# Reading a helix: what a Spo0A domain asks of a nanobody

A tyrosine on a helix is the landmark of this site: a broad aromatic ring with a polar tip, set among apolar and polar neighbors. The target is the C-terminal domain of Spo0A from Flavonifractor plautii; Spo0A proteins are best known as master regulators of spore formation. The binder is a nanobody, a single antibody domain that makes contact mostly through three loops, CDR1 to CDR3.

Both the structures and the binding effects described here are computed, plausible perhaps, but not measured.

Target sequence: MTNFTLSPTFDAANASQKAELLLRRLGVRRNLVGFDYTVYMSVQVAANPSSLQLITKRLYRETAKQFHTTSIAVERAVRTVIGDCWKLEDHSLLDTLAGRRLTRSPSNSVFIDLVAGYLRYPLS

Starting nanobody: QVQLQESGGGLVQAGGSLRLSCAASGSIPSSFINGWYRQAPGKQRELVAVIIGENINYADSVKGRFTISRDNAKNTVYLQMDSLRPEDTAVYYCNALNLRRGFRNYWGQGTQVTVSS

Numbers simply count along each chain, so they are not a standard antibody scheme. The landmark is the target's Tyr40. In the starting model, the binder's Ile52 and Leu99 pack against it. Elsewhere, binder Arg45 pairs with target Asp11, binder Glu54 with target Lys65, and binder Phe103 lies against target Glu20, Arg30 and Val39.

Each mutant below carries several swaps and is compared with the running best at that moment.

## p.Ile52Val, p.Gly53Ala and p.Leu97Val

Q: In CDR2, Ile52 packs against target Tyr40 and Gln44, while the backbone of Gly53 hydrogen-bonds to Tyr40. In CDR3, Leu97 lightly touches Ala12, Ala13 and Ser16. Would this trio strengthen how the binder grips the target?

A: No, the grip is predicted to weaken, and the starting design remains the running best. The model finds no reliable placement for the mutant, so its contacts can't be read. These are small changes in size, and nothing shows which one matters.

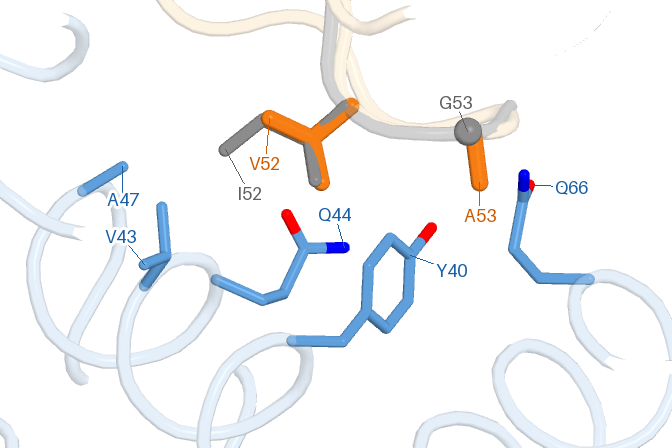
Old side chains in gray and new ones in orange show p.Ile52Val and p.Gly53Ala, laid onto the earlier pose near target Tyr40, Val43, Gln44, Ala47 and Gln66 in blue. These views use one predicted model apiece and draw its polar contacts as dashes; the text counts only contacts that most of the models share.

## p.Ile52Phe, p.Glu54Asp and p.Tyr58Ile

Q: All three positions are in CDR2. Ile52 packs against target Tyr40 and Gln44, Glu54 forms a salt bridge with Lys65, and Tyr58 brushes Leu6. Would you be able to tell me whether these swaps damage the interface between binder and target?

A: Yes, binding likely suffers, and the running best is unchanged. The mutant's pose is too uncertain to interpret. One possible reason is that aspartate keeps the negative charge but is shorter than glutamate, so it may not reach Lys65 as well.

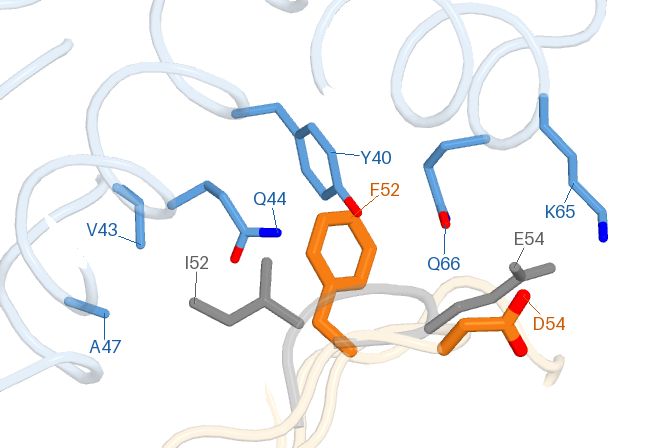
p.Ile52Phe and p.Glu54Asp, laid onto the earlier pose, near target Tyr40, Val43, Gln44, Ala47, Lys65 and Gln66.

## p.Ser31Val, p.Phe32Val and p.Asn57Ile

Q: Ser31 and Phe32, in CDR1, only graze target Gln66. Asn57, in CDR2, packs against Leu6. Tell me, what do these swaps do to affinity for the target?

A: They raise it, by a large predicted margin, and this mutant becomes the running best. Ile57 now packs against both Leu6 and Ala47; Val32 still grazes Gln66, and Val31 has no lasting contact. The whole pose shifts: Ile52 reaches Ala47 and Asn55 hydrogen-bonds to Asn48, while the contacts of Tyr37 and Arg45 with Asp11 disappear. Apolar isoleucine probably suits Leu6 and Ala47 better than polar asparagine, though the three swaps share the credit.

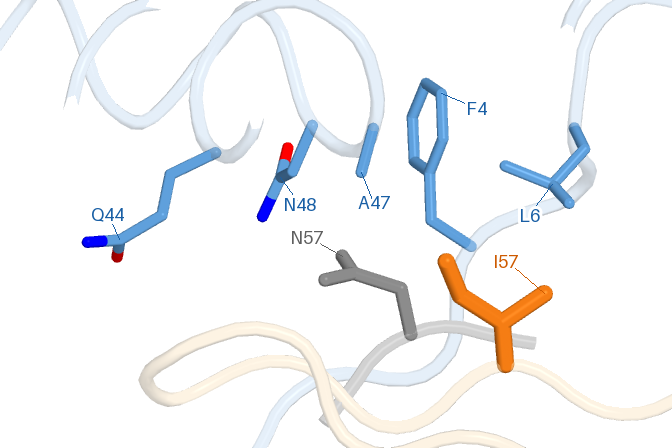
p.Asn57Ile near target Phe4, Leu6, Gln44, Ala47 and Asn48.

## p.Val32Tyr, p.Leu97Pro and p.Phe103Tyr

Q: Val32 grazes target Gln66. In CDR3, Leu97 now packs against Ser16, and Phe103 lies against Ser16, Glu20, Asp36 and Val39. Is this combination likely to be harmful to binding?

A: Yes, it is likely harmful, and the running best stands. Yet there are gains: Tyr32 hydrogen-bonds to Ser16 and packs against Tyr40 and Val43, while Tyr103 hydrogen-bonds to Asp36. Against that, Pro97 merely grazes Ala13, and Leu99 no longer packs against Tyr40 and Gln66. The lost apolar packing may outweigh the new polar contacts.

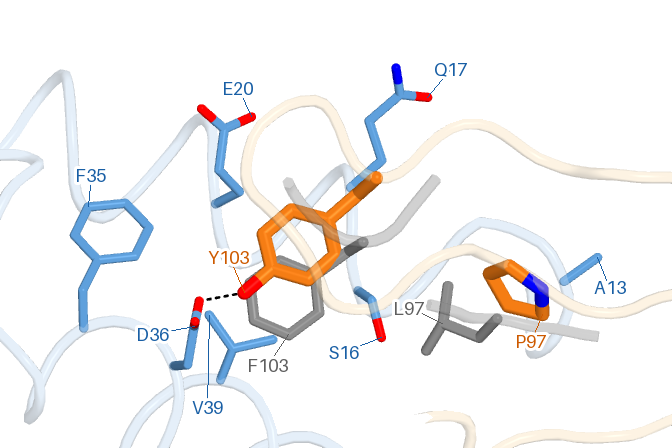
p.Phe103Tyr and p.Leu97Pro near target Ala13, Ser16, Gln17, Glu20, Phe35, Asp36 and Val39.

## p.Tyr58Leu, p.Leu97Ile and p.Phe103Leu

Q: Tyr58 packs against target Asn3, Leu97 against Ser16, and Phe103 against Ser16, Glu20, Asp36 and Val39. Can you tell me, please, whether binding to the target gets better or worse with this mutant?

A: Worse, most likely, and by a lot, so the running best is kept. No trustworthy pose emerges. Leucine at 103 is apolar but lacks phenylalanine's flat ring, which may leave that patch poorly covered; the other two swaps could contribute.

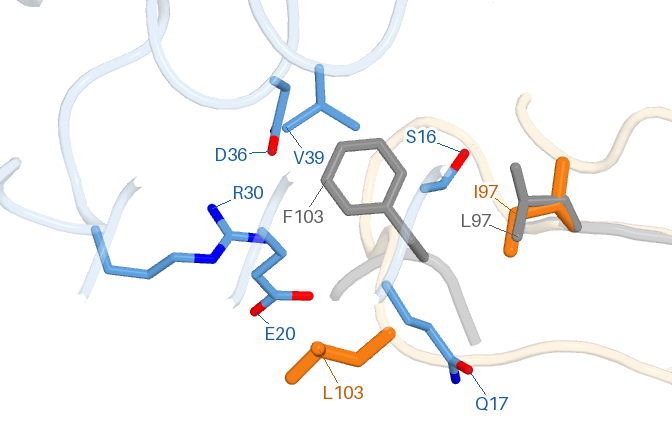
p.Phe103Leu and p.Leu97Ile, laid onto the earlier pose, near target Ser16, Gln17, Glu20, Arg30, Asp36 and Val39.

## p.Ile57Met, p.Tyr58Trp and p.Phe103Leu

Q: Ile57 packs against target Leu6 and Ala47, and Tyr58 against Asn3. Phe103 again covers Ser16, Glu20, Asp36 and Val39. Would these swaps strengthen how the binder grips the target?

A: No, the predicted grip is far weaker, and the running best holds its place. The model cannot settle the mutant on the target. Losing the ring at 103 is again a plausible cause, but not an isolated one.

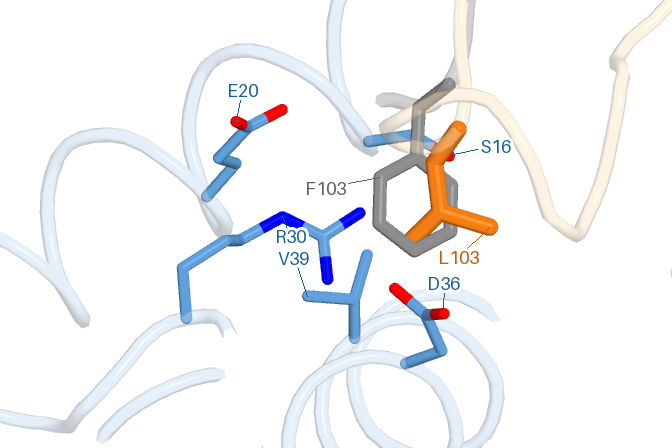
p.Phe103Leu near target Ser16, Glu20, Arg30, Asp36 and Val39.

## p.Gly53Ala, p.Leu97Asp and p.Phe103Tyr

Q: Gly53 lightly touches target Met1, Tyr40, Gln44 and Glu62. Leu97 packs against Ser16, and Phe103 against Ser16, Glu20, Asp36 and Val39. Would you be able to tell me whether these swaps damage the interface?

A: Yes, binding likely suffers badly, and the running best does not change. With no dependable pose, the cause stays open. The most drastic change in chemistry is at 97, where a charged aspartate replaces an apolar leucine that was packed against the target.

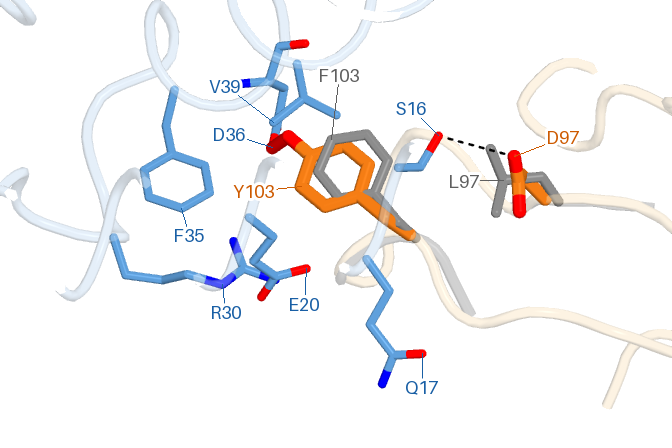
p.Phe103Tyr and p.Leu97Asp near target Ser16, Gln17, Glu20, Arg30, Phe35, Asp36 and Val39.

## p.Ile52Tyr, p.Gly53Leu and p.Arg100Gly

Q: Ile52 packs against target Val43, Gln44 and Ala47, and Gly53 lightly touches Met1, Tyr40, Gln44 and Glu62. Arg100, in CDR3, has no lasting contact. Tell me, what does this combination do to affinity for the target?

A: It lowers it, with a large predicted drop, and the running best survives. The pose is unreliable. Tyrosine and leucine are both bulkier than the residues they replace, so crowding in CDR2 is a reasonable guess.

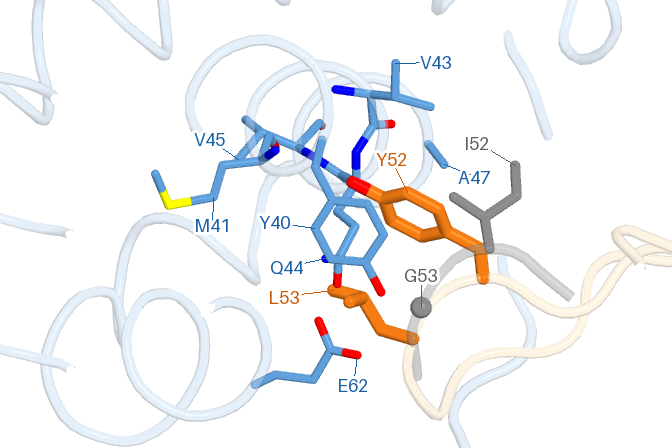
p.Ile52Tyr and p.Gly53Leu, laid onto the earlier pose, near target Tyr40, Met41, Val43, Gln44, Val45, Ala47 and Glu62.

## p.Ile52Val, p.Arg100Lys and p.Phe103Val

Q: Ile52 sits on target Val43, Gln44 and Ala47. Arg100 has no lasting contact, and Phe103 covers Ser16, Glu20, Asp36 and Val39. Is this mutant likely to be harmful to binding?

A: Yes, likely very harmful, and the running best remains. Its placement on the target is not credible enough to read. Valine at 103 is much smaller than phenylalanine and has no ring, so it may cover too little of the target.

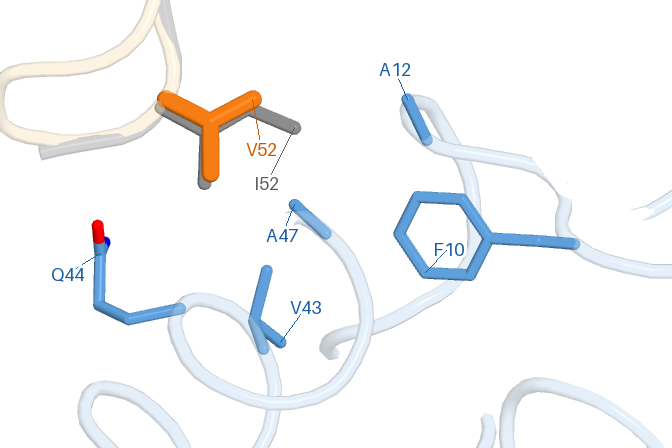
p.Ile52Val near target Phe10, Ala12, Val43, Gln44 and Ala47.

## p.Ile51Leu, p.Gly53Met and p.Tyr58Ser

Q: Ile51 packs against target Met1, and Tyr58 against Asn3. Gly53 lightly touches Met1, Tyr40, Gln44 and Glu62. Can you tell me, please, whether binding to the target gets better or worse with these swaps?

A: Worse, most likely, and far worse, so the running best stays. Met53 does pack against Tyr40, Gln44 and Glu62, but Leu51 and Ser58 have no lasting contact, and Glu54 stops packing against Glu62. Those losses don't clearly explain so large a drop.

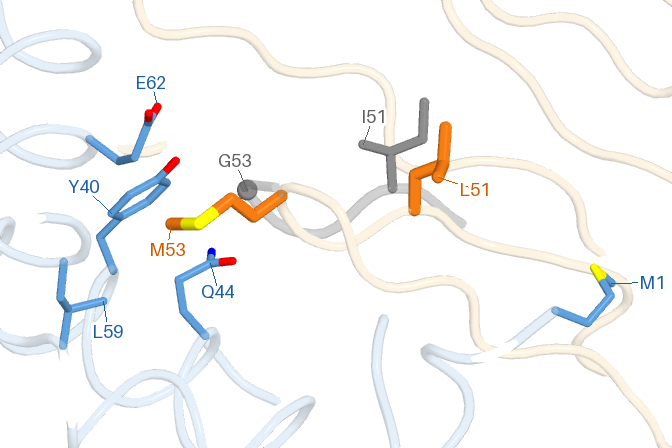
p.Gly53Met and p.Ile51Leu near target Met1, Tyr40, Gln44, Leu59 and Glu62.

## p.Ile52Val, p.Leu97Val and p.Phe103Tyr

Q: Ile52 packs against target Val43, Gln44 and Ala47, and Leu97 against Ser16. Phe103 lies on Ser16, Glu20, Asp36 and Val39. Would this trio strengthen how the binder grips the target?

A: Yes, it is predicted to strengthen binding, and it becomes the running best. Val52 keeps all three contacts, while Val97 has none that last. Tyr103 keeps its packing, extends it to Gln17 and Phe35, and adds a hydrogen bond to Asp36. Nearby, Arg100 forms a salt bridge with Asp36 and packs against Phe67. Tyrosine likely helps by keeping the ring and adding a polar hydroxyl, although the swaps were not separated.

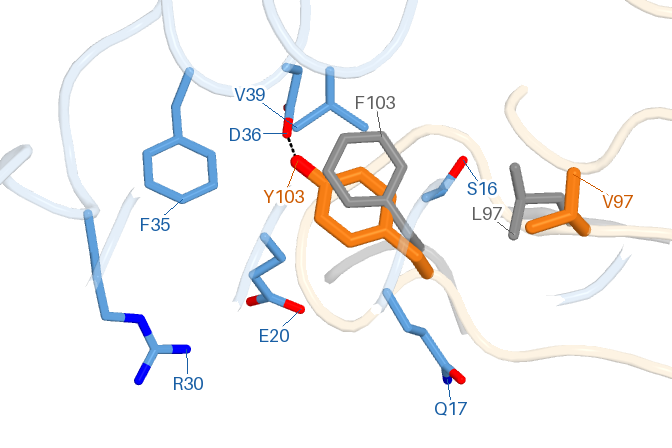
p.Phe103Tyr and p.Leu97Val near target Ser16, Gln17, Glu20, Arg30, Phe35, Asp36 and Val39.

## p.Gly53Ala, p.Leu99Ile and p.Tyr103Phe

Q: Gly53 grazes target Tyr40 and Gln44, and Leu99 packs against Tyr40, Gln66 and Phe67. Tyr103 packs against Ser16, Gln17, Glu20, Phe35, Asp36 and Val39, with a hydrogen bond to Asp36. Would you be able to tell me whether these swaps damage the interface?

A: Yes, binding likely suffers, and the running best is retained. Ala53 packs against Gln44, Ile99 keeps its three partners, and Phe103 keeps its packing. What goes is the hydrogen bond to Asp36, along with Arg100's salt bridge to the same residue. Phenylalanine has no hydroxyl, which probably accounts for the first loss.

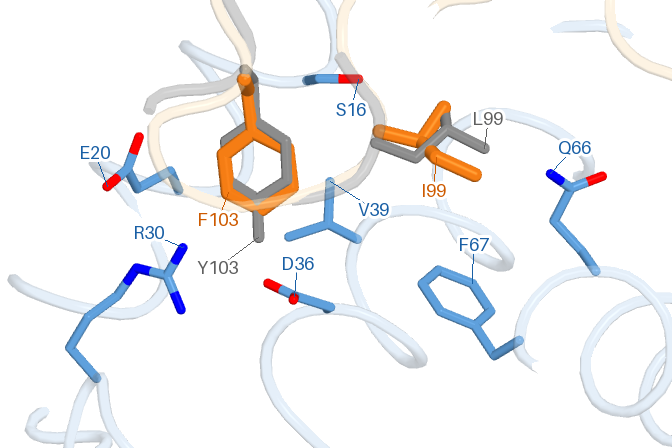
p.Tyr103Phe and p.Leu99Ile near target Ser16, Glu20, Arg30, Asp36, Val39, Gln66 and Phe67.

## p.Ile57Val, p.Asn95Gln and p.Gly102Thr

Q: Ile57 packs against target Leu6 and Ala47. In CDR3, Asn95 grazes Ala13, and the backbone of Gly102 hydrogen-bonds to Gln17. Tell me, what do these swaps do to affinity for the target?

A: They raise it, according to the prediction, and this mutant becomes the running best. Gln95 now packs against Ala13, and Arg101 against Phe35. Val57 touches Leu6 and Ala47 more lightly, and Thr102 swaps its hydrogen bond for light contact with Gln17 and Glu20. Glutamine's extra length may help it cover Ala13, but the individual contributions are unknown.

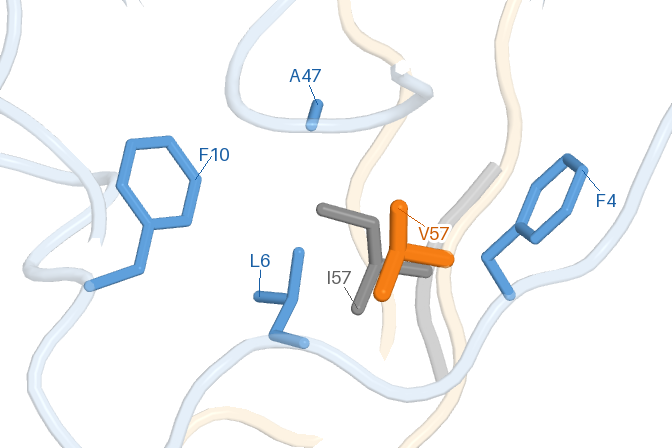
p.Ile57Val near target Phe4, Leu6, Phe10 and Ala47.

## p.Gly53Ser, p.Ile56His and p.Leu99Val

Q: Gly53 grazes target Tyr40 and Gln44, Ile56 has no lasting contact, and Leu99 packs against Tyr40, Gln66 and Phe67. Is this mutant likely to be harmful to binding?

A: No, it is likely neutral, and the running best is not replaced. Ser53 hydrogen-bonds to Gln44, Val99 keeps all three partners, and His56 still finds none. Tyr37 also regains a hydrogen bond to Asp11, but Arg100 loses its salt bridge with Asp36. Gains and losses may simply cancel.

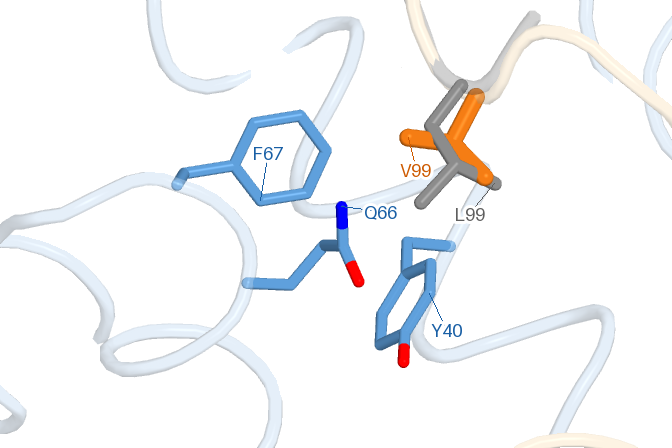
p.Leu99Val near target Tyr40, Gln66 and Phe67.

## p.Glu54Arg, p.Gln95Arg and p.Tyr103Phe

Q: Glu54 forms a salt bridge with target Arg58 and packs against Glu62, and Gln95 packs against Ala13. Tyr103 packs against Ser16, Glu20, Phe35, Asp36 and Val39 and hydrogen-bonds to Asp36. Can you tell me, please, whether binding to the target gets better or worse?

A: Worse, most likely, by a wide margin, and the running best stands. No firm pose is available. Arginine at 54 would put a positive charge where a negative one had paired with Arg58, a likely source of repulsion.

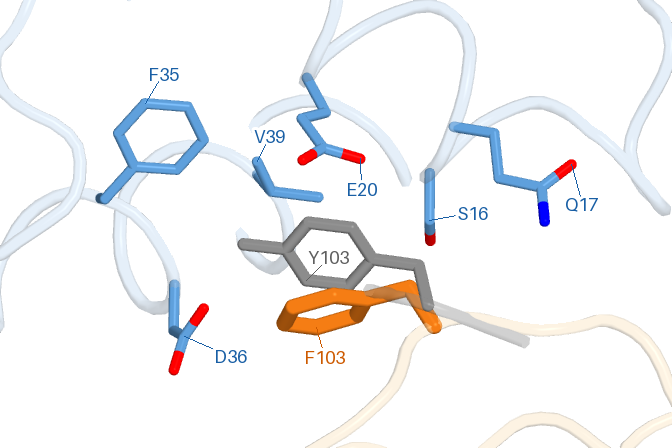
p.Tyr103Phe, laid onto the earlier pose, near target Ser16, Gln17, Glu20, Phe35, Asp36 and Val39.

## p.Gly53Ser, p.Thr102Ile and p.Tyr103Leu

Q: Gly53 grazes target Tyr40 and Gln44, and Thr102 grazes Gln17 and Glu20. Tyr103 packs against Ser16, Glu20, Phe35, Asp36 and Val39 and hydrogen-bonds to Asp36. Would these swaps strengthen how the binder grips the target?

A: No, the predicted grip weakens greatly, and the running best carries on. The mutant's pose can't be trusted. Leucine at 103 gives up both the ring and the hydroxyl, which is the likeliest weakness here.

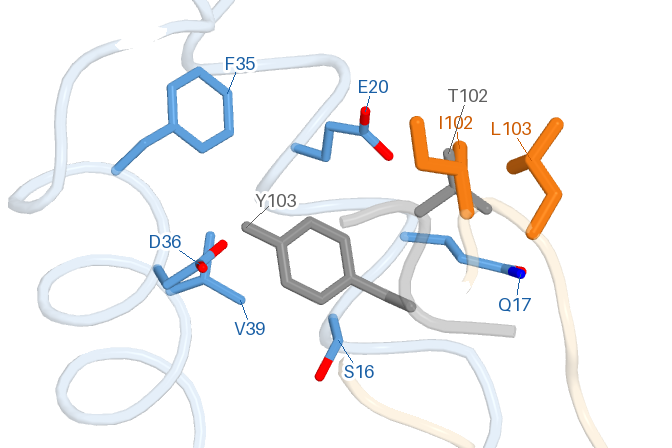
p.Tyr103Leu and p.Thr102Ile, laid onto the earlier pose, near target Ser16, Gln17, Glu20, Phe35, Asp36 and Val39.

## p.Ile56Leu, p.Tyr103Ile and p.Arg104His

Q: Ile56 has no lasting contact, and Arg104 grazes target Gln17. Tyr103 packs against Ser16, Glu20, Phe35, Asp36 and Val39 and hydrogen-bonds to Asp36. Would you be able to tell me whether this mutant damages the interface?

A: Yes, binding likely suffers severely, and the running best is untouched. Leu56 gains packing against Met1, and Ile103 still packs against Ser16, Gln17, Glu20 and Val39. But Ile103 loses Phe35 and Asp36, Arg101 also leaves Phe35, and Arg100 leaves Phe67. Isoleucine has neither ring nor hydroxyl, which fits the losses at 103.

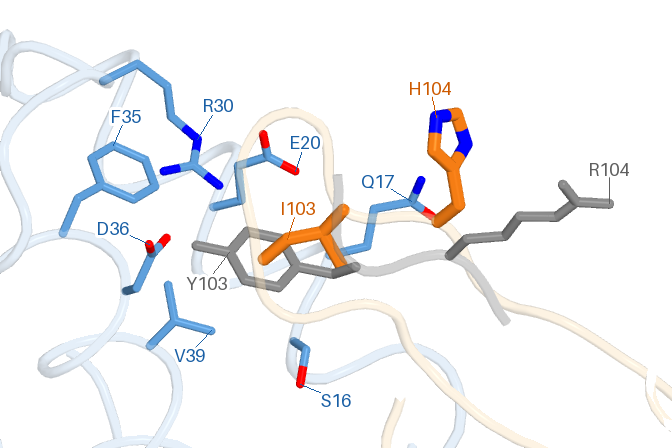
p.Tyr103Ile and p.Arg104His near target Ser16, Gln17, Glu20, Arg30, Phe35, Asp36 and Val39.

## p.Tyr58Leu, p.Arg100Asn and p.Tyr103Lys

Q: Tyr58 has no lasting contact. Arg100 packs against target Phe67 and forms a salt bridge with Asp36. Tyr103 packs against Ser16, Glu20, Phe35, Asp36 and Val39 and hydrogen-bonds to Asp36. Tell me, what do these swaps do to affinity for the target?

A: They lower it, by a large predicted amount, leaving the running best in place. The pose is not dependable. Asparagine is uncharged, so it cannot form Arg100's salt bridge, and lysine has no ring to replace tyrosine's.

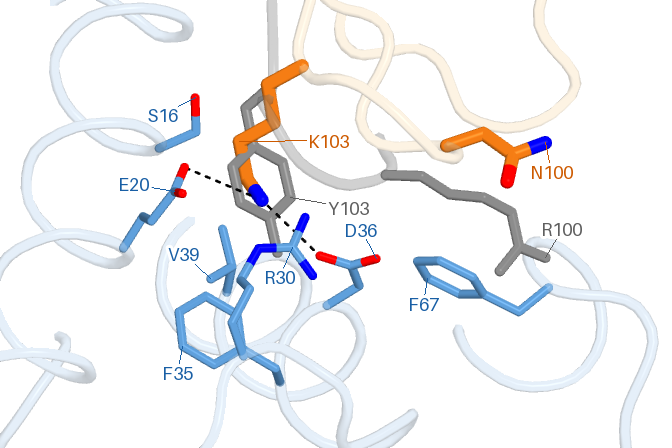
p.Tyr103Lys and p.Arg100Asn near target Ser16, Glu20, Arg30, Phe35, Asp36, Val39 and Phe67.

## What this target wants from a binder

The best design overall is the mutant that introduced p.Ile57Val, p.Asn95Gln and p.Gly102Thr, on top of the earlier gains. Its predicted binding is far better than the starting design's.

Final nanobody: QVQLQESGGGLVQAGGSLRLSCAASGSIPSVVINGWYRQAPGKQRELVAVIVGENIVYADSVKGRFTISRDNAKNTVYLQMDSLRPEDTAVYYCQAVNLRRTYRNYWGQGTQVTVSS

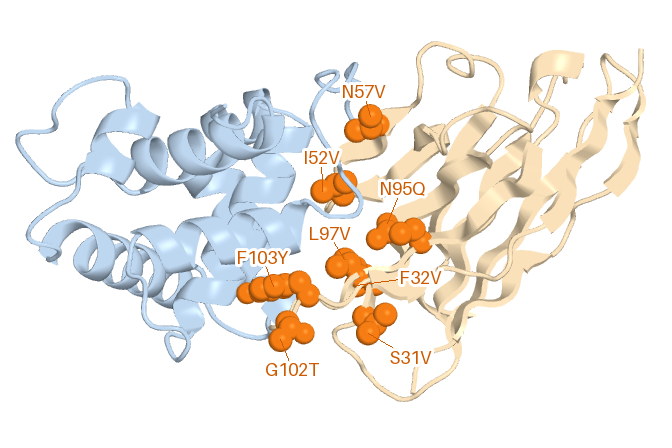
The whole final complex, with the target in pale blue, the binder in pale orange and the side chains that differ from the start as orange spheres.

The predictions favor an aromatic residue at binder position 103, ideally tyrosine, to cover target Ser16, Glu20, Phe35 and Val39 and hydrogen-bond to Asp36. Every mutant with leucine, valine, isoleucine or lysine there fell far behind, though always with other swaps alongside.

Around it, arginines at 100 and 101 suit the negative charge of Asp36. Position 99 wants a medium-sized apolar side chain against Tyr40, Gln66 and Phe67; leucine, isoleucine and valine all keep those contacts. Glutamine at 95 appears to suit Ala13.

In CDR2, valine or isoleucine fits position 52, beside Val43, Gln44 and Ala47, while the mutants with phenylalanine or tyrosine there did worse. Position 57 favors a branched apolar residue near Leu6 and Ala47. A glutamate at 54 matches target Arg58, and both alternatives, aspartate and arginine, came in weaker mutants. Glycine at 53 is a safe choice, since no replacement tried there brought a gain.

The main things to avoid are losing the ring at 103, removing the positive charge at 100 and reversing the charge at 54. Because swaps always came in groups, these remain well-supported guesses rather than isolated effects.